# Mutating a nanobody against a VRR-NUC domain-containing protein

The target is a VRR-NUC domain-containing protein: MKETTLEKYLVKEITKLNGLCLKWVAPGTRGVPDRIIIMPEGKTYFVEMKQEKGKLHPLQKYVHRQFENRDHRVYVLWNKEQVNTFIRMVGGTFGD

The starting nanobody, numbered sequentially along its chain: EVQLVESGGGLVQAGGSLRLSCVASGINVRFYDLAWYRQPPGNERDWVATILDDATKYADSVKGRFTVSRDNAKNTLYLQMNSLEPEDTATYYCWDDYNRIWGQGTLVTVSS

Predicted starting complex, target first:
Amino acid sequence: MKETTLEKYLVKEITKLNGLCLKWVAPGTRGVPDRIIIMPEGKTYFVEMKQEKGKLHPLQKYVHRQFENRDHRVYVLWNKEQVNTFIRMVGGTFGD
Amino acid sequence: EVQLVESGGGLVQAGGSLRLSCVASGINVRFYDLAWYRQPPGNERDWVATILDDATKYADSVKGRFTVSRDNAKNTLYLQMNSLEPEDTATYYCWDDYNRIWGQGTLVTVSS
Repeated sequence: MKETTLEKYLVKEITKLNGLCLKWVAPGTRGVPDRIIIMPEGKTYFVEMKQEKGKLHPLQKYVHRQFENRDHRVYVLWNKEQVNTFIRMVGGTFGD
Repeated sequence: EVQLVESGGGLVQAGGSLRLSCVASGINVRFYDLAWYRQPPGNERDWVATILDDATKYADSVKGRFTVSRDNAKNTLYLQMNSLEPEDTATYYCWDDYNRIWGQGTLVTVSS
């Protein structure tokens, strides 16, 4: 599945859960995650979308480490199964 | 450099229990989806269990018998294996999906 198709699917499913799946930029800082996800009850997630055979660029890995150093995880989603798992986790149905 | 080192394998009788460990270095395990796979002799690697944040998921063949967990302070992933069967005989591997890295594996042999 192409990365853009997978990203559109994520946006649609997050919207169904009353969340916002926003594309964002940080001027002057390359390599930030593709999406910031704002869920009810004050929950925030950062997501990087990748085609299954793609690679994380070293700059992306560096930025992800900067997020981790401040206790913010970046979720990397490579395929639809992973997107579905993520959606179940943020919607409170993971493990069913 | 990211490394995963499995341990805790050995010979155990059917019906027994064993706990495997996967010690990580170069990553903080709390931020990553880590998984256990196993490779039976002469076969391909099969998925066993995954931990995502605090949620867990299991292959049908091990559900109810195996428990995956992690200890963030020790940077370690565990696989508690109960009610072991001869069909559980395999080399067990830890997998880091973010870095696409396998550990070296630990052998579990379940005798009847």

All structures and outcomes here are computational predictions, with no experimental affinity measurements behind them.

1. Should D97N be a priority when choosing binders to make? Asp97 sits in the binder's CDR3, and its contacts are unknown because the starting design, our first parent, cannot be placed reliably on the target. There is no particular reason to favor it, as predicted binding is about the same. Removing the charge leaves the placement uncertain, and the parent stays.

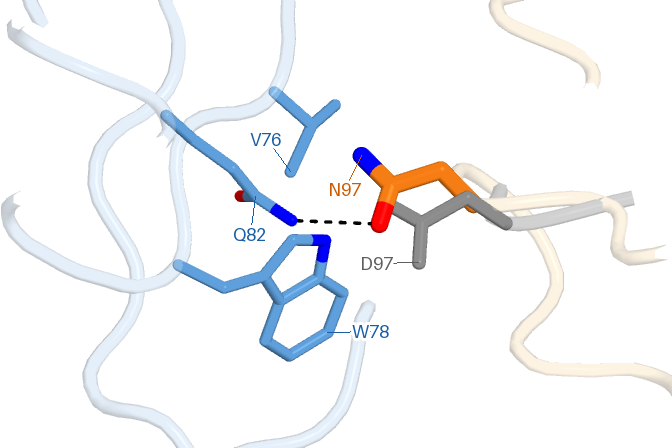
D97N near target Val76, Trp78 and Gln82, with the old side chain in gray, the new one in orange and target residues in blue. Here and below, any dashes link polar atoms that lie close in one sampled model; the text follows the consensus of the predictions, so the two can differ.

2. Is F31H/Y32F a gain-of-affinity pair? These neighboring CDR1 aromatics have no known partners in the parent. No, predicted affinity falls. The candidate also lacks a dependable pose, so neither mutation can be singled out, and both are dropped.

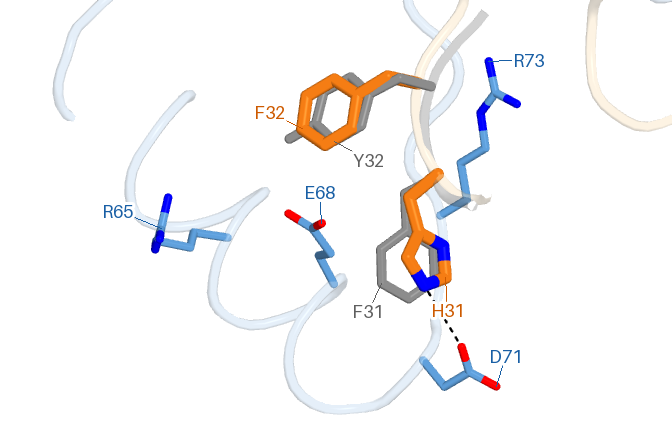
F31H/Y32F with target Arg65, Glu68, Asp71 and Arg73.

3. What is the verdict on L52D/Y98H: tighter, looser or the same? Leu52 is in CDR2 and Tyr98 in CDR3, both without established contacts. Looser, by prediction. The pair trades two large side chains for more polar ones, but the model is too uncertain to show why that hurts.

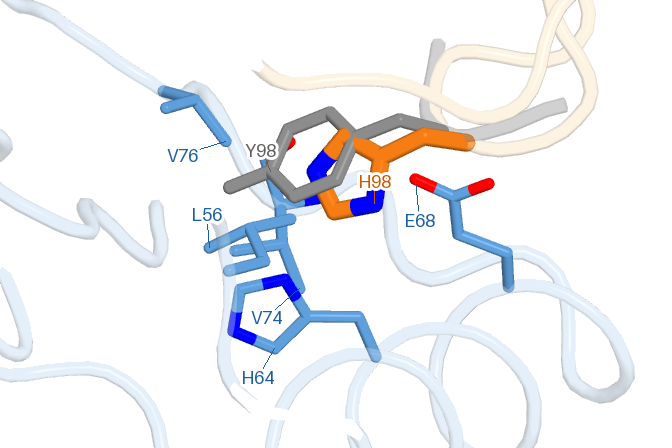
Y98H with target Leu56, His64, Glu68, Val74 and Val76, the old binder laid onto the new pose.

4. Does F31Y/Y98W reduce affinity for the target? The mutations enlarge aromatics in CDR1 and CDR3 whose partners are still unresolved. Yes, computed affinity decreases. No trustworthy contacts emerge to explain it, and the pair is discarded.

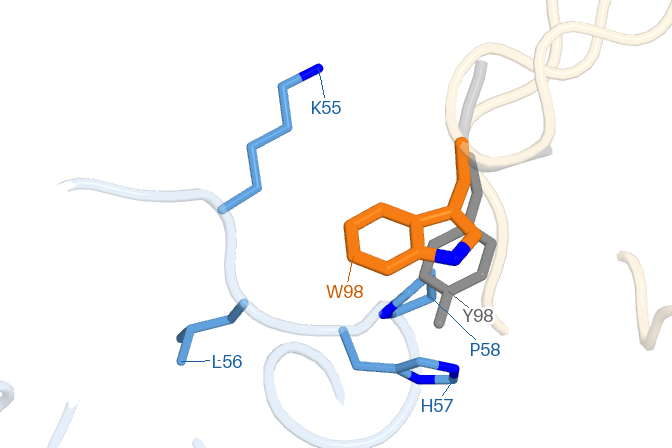
Y98W with target Lys55, Leu56, His57 and Pro58, the old binder laid onto the new pose.

5. Is Y98N worth prioritizing? This time CDR3's Tyr98, with its contacts still unknown, changes alone. No, predicted binding falls. The pose remains unsettled, though the result suggests that a small amide cannot stand in for this ring.

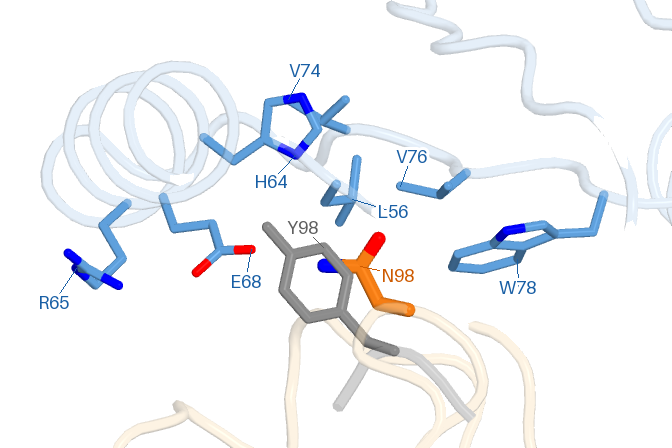
Y98N with target residues including Leu56, His64, Glu68 and Val76.

6. Does L52D by itself bring a gain in affinity? It puts a charge in place of CDR2's hydrophobic Leu52, which has no reliable contacts to inspect. No, modelled affinity drops. The position may prefer a nonpolar side chain, but there is no firm structure to confirm that. The starting design remains the parent.

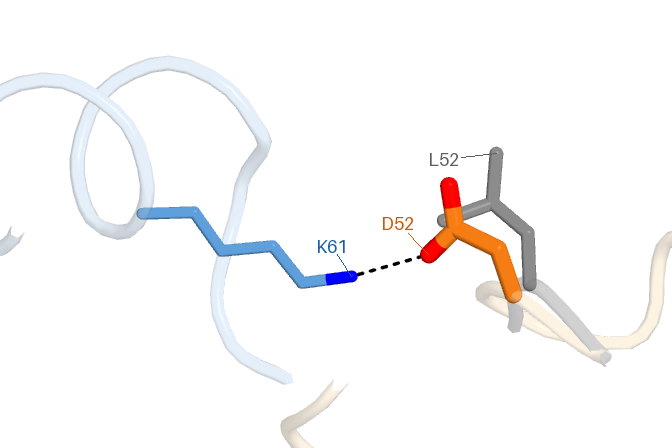
L52D with target Lys61, the old binder laid onto the new pose.

7. Does Y32H come out tighter, looser or the same? Tyr32 in CDR1 has no defined partner in the parent. Tighter, in the prediction, and this candidate becomes the parent. The nanobody now has a credible pose, in which His32 only grazes target Glu68 and Arg73. Such light contact explains little, although a smaller ring may let the loop settle.

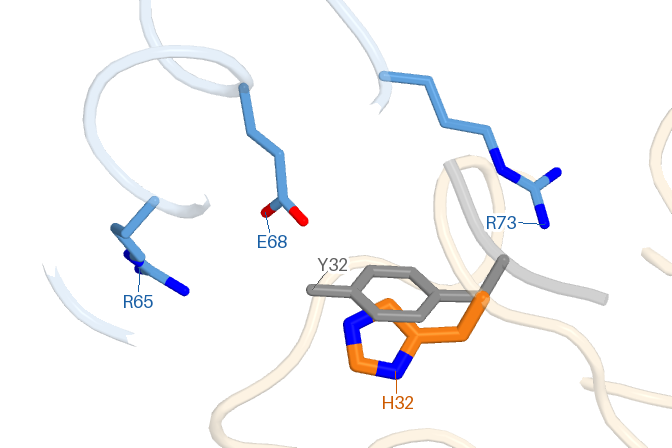
Y32H with target Arg65, Glu68 and Arg73.

8. Does D97N cost affinity on this new parent? CDR3's Asp97 now hydrogen bonds to target Trp78 and Gln82. No, predicted affinity increases, and the mutation is kept. Asn97 bonds to Trp78 through its backbone, and both bonds to and rests against Gln82. Binder Thr56 and Tyr58 gain backbone hydrogen bonds with target Asp96, while binder Asp33 loses its salt bridge to Arg73 and Tyr98 leaves target Lys61. A neutral amide is probably easier to bury than a carboxylate, a benefit that may have needed a settled pose to show.

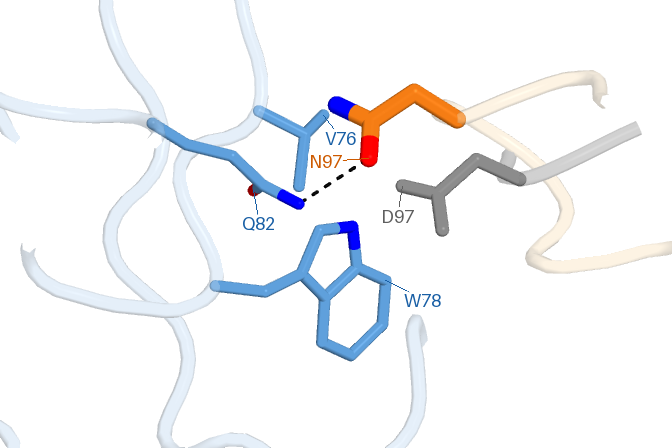
D97N with target Val76, Trp78 and Gln82.

9. Should F31Y move up the list of binders to make? Phe31 in CDR1 lies against target Glu68, Asp71 and Arg73, with a backbone hydrogen bond to Arg73. Not especially, since predicted binding hardly changes. Tyr31 keeps those contacts and adds hydrogen bonds to Asp71 and the Glu68 backbone, but binder Arg70 comes close to the similarly charged target Arg73. The effects may cancel, and the parent stays.

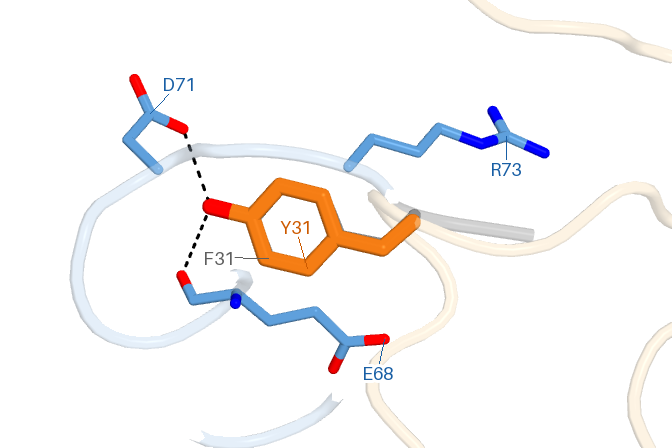
F31Y with target Glu68, Asp71 and Arg73.

10. Is L52I/K57R an affinity-raising pair? In CDR2, Leu52 touches target Tyr75, Met89 and Phe94, while Lys57 rests on Phe94 near the positive Arg88. Yes, predicted affinity improves, and both mutations carry forward. Ile52 keeps Met89 and Phe94 but gives up Tyr75. Arg57 stays on Phe94, still near Arg88, and reaches Asp96. Binder Asp33 also regains its salt bridge to Arg73. The loop may fit this hydrophobic patch better, though the two contributions cannot be separated.

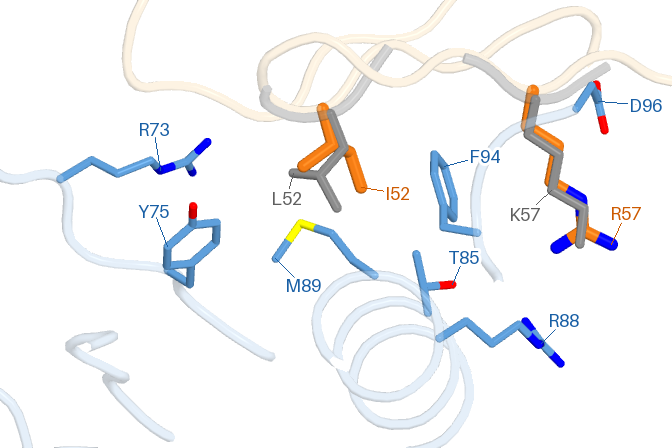
L52I/K57R with target residues including Tyr75, Arg88, Met89, Phe94 and Asp96.

11. Tighter, looser or the same with D53Y? CDR2's Asp53 forms a salt bridge with target Arg73, and it hydrogen bonds to and leans on Tyr75. Much looser, according to the model, so Asp53 stays. Tyr53 lies against Arg73, Tyr75 and Met89 but makes neither polar interaction. Binder Thr50 loses Phe94, Ile52 loses Met89, and Thr56 loses its backbone bond with Asp96. New contacts, including a salt bridge from Arg57 to target Glu81, do not compensate. The ring probably displaces the loop as well as removing a useful charge.

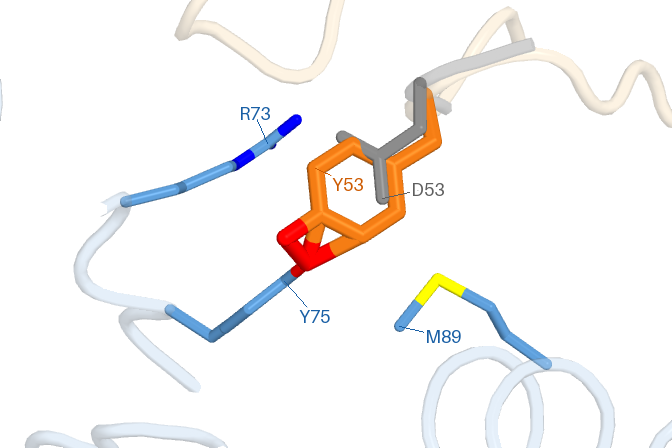
D53Y with target Arg73, Tyr75 and Met89.

12. Does R30K weaken binding? Arg30 in CDR1 makes a salt bridge with target Asp71. No, computed affinity holds about steady. Lys30 makes the same bridge, which suggests that either positive side chain will do. The parent keeps its arginine.

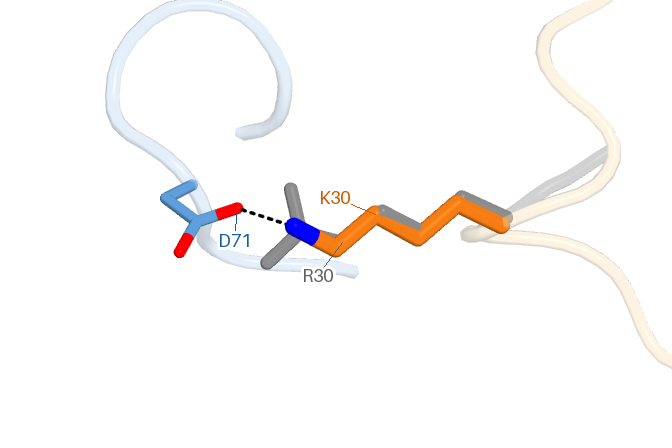
R30K with target Asp71.

13. Does F31Y/I51S deserve priority? CDR1's Phe31 still sits against target Glu68, Asp71 and Arg73, while CDR2's Ile51 has no consistent target contact. Yes, predicted binding rises, and this candidate becomes the parent. Tyr31 again adds hydrogen bonds to Asp71 and the Glu68 backbone, and Ser51 makes no lasting contact. Binder Arg57 exchanges its packing on Asp96 for a hydrogen bond to the Phe94 backbone. Ser51 might adjust CDR2 indirectly, but F31Y was tested alone only on an earlier parent, so neither mutation can claim the gain.

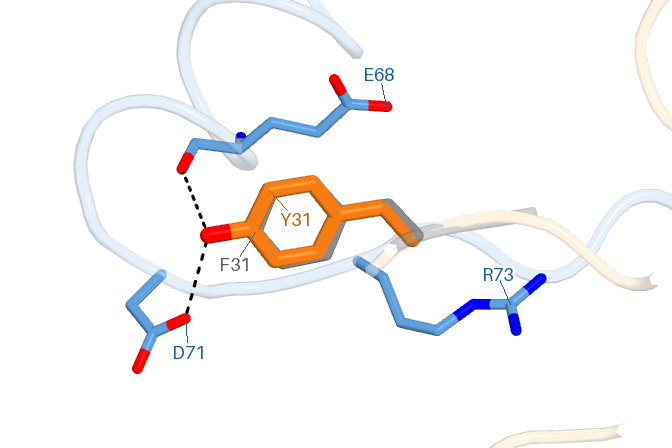
F31Y with target Glu68, Asp71 and Arg73.

14. Is D53S/R100S a gain-of-affinity combination? CDR2's Asp53 holds target Arg73 and Tyr75. CDR3's Arg100 forms a salt bridge with target Glu52, bonds to its backbone, and lies against both it and Trp78. No, predicted affinity falls sharply, and the pair is dropped. Ser53 merely brushes Arg73 and Tyr75, and Ser100 scarcely reaches Trp78. Losing two salt bridges is the likely cause, though their shares are unknown.

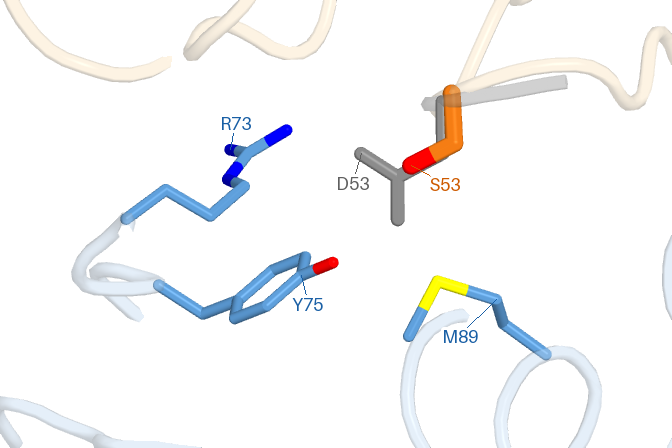
D53S with target Arg73, Tyr75 and Met89.

15. What is the verdict on Y31L? Tyr31 in CDR1 covers target Glu68, Asp71 and Arg73 and hydrogen bonds with all three. Predicted binding is looser, so the tyrosine stays. Leu31 retains packing on Glu68 and Arg73 and the backbone bond to Arg73, but loses Asp71 and the bond to Glu68. Binder His32 picks up a hydrogen bond to Glu68, while Arg57 swaps its Phe94 backbone bond for contact with Asp96. Since phenylalanine matched tyrosine earlier, the ring's reach may matter more than the hydroxyl.

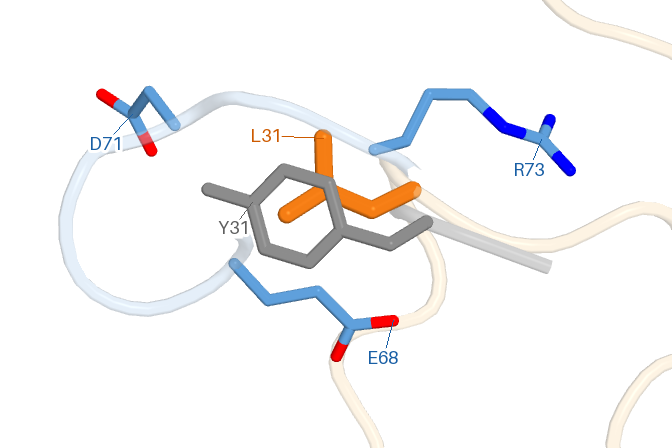
Y31L with target Glu68, Asp71 and Arg73.

16. Does Y98R lower affinity? CDR3's Tyr98 nestles against target Leu56, His64 and Val76 and hydrogen bonds to His64. Yes, modelled affinity drops steeply, and the mutation is discarded. Arg98 keeps His64 and Val76 and adds a salt bridge to Glu68, but loses Leu56. Despite some new contacts nearby, binder Asn97 loses a bond to the Val76 backbone, Arg100 its bridge to Glu52, and Asp53 its packing on Tyr75. As with Y98N, a polar side chain seems a poor replacement for the ring in this partly hydrophobic site.

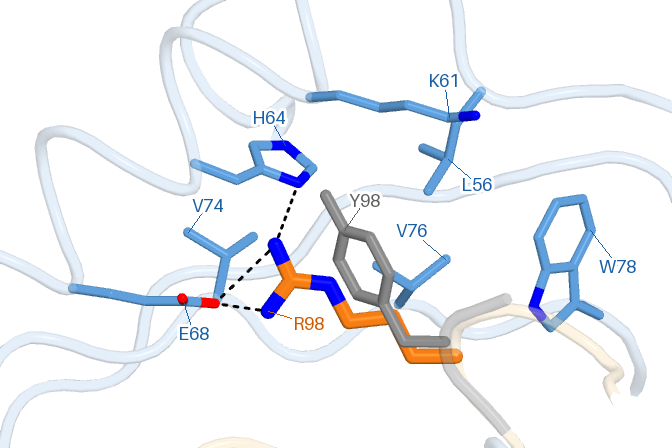
Y98R with target residues including Leu56, His64, Glu68 and Val76.

The best design overall is candidate 13, carrying F31Y/Y32H/I51S/L52I/K57R/D97N. It has a confidently modelled interface and is predicted to bind far better than the start.

Its sequence is: EVQLVESGGGLVQAGGSLRLSCVASGINVRYHDLAWYRQPPGNERDWVATSIDDATRYADSVKGRFTVSRDNAKNTLYLQMNSLEPEDTATYYCWDNYNRIWGQGTLVTVSS

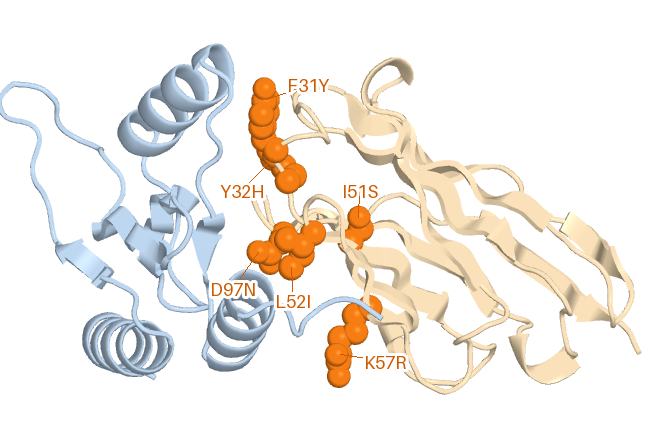
The final complex, with the target in pale blue, the binder in pale orange and the side chains that differ from the start as orange spheres.

For this target, the predictions favor contributions from all three loops. In CDR1, they favor a positive residue at 30 facing target Asp71, an aromatic ring at 31 across Glu68, Asp71 and Arg73, and histidine at 32. Binder Asp33 and Asp53 both pair with target Arg73.

In CDR2, they favor a hydrophobic side chain at 52 against target Met89 and Phe94, with binder Thr50, Ala55 and Arg57 also covering Phe94. Target Asp96 is held by the backbones of binder Thr56 and Tyr58 and by framework Lys63.

In CDR3, they favor a neutral amide at 97 beside target Val76, Trp78 and Gln82, and tyrosine at 98 against Leu56, His64 and Val76. The best design also keeps Arg100 paired with target Glu52.

The predictions argue against leucine at 31, aspartate at 52, a bulky ring at 53, asparagine or arginine at 98, and removing the charges at 53 and 100 together.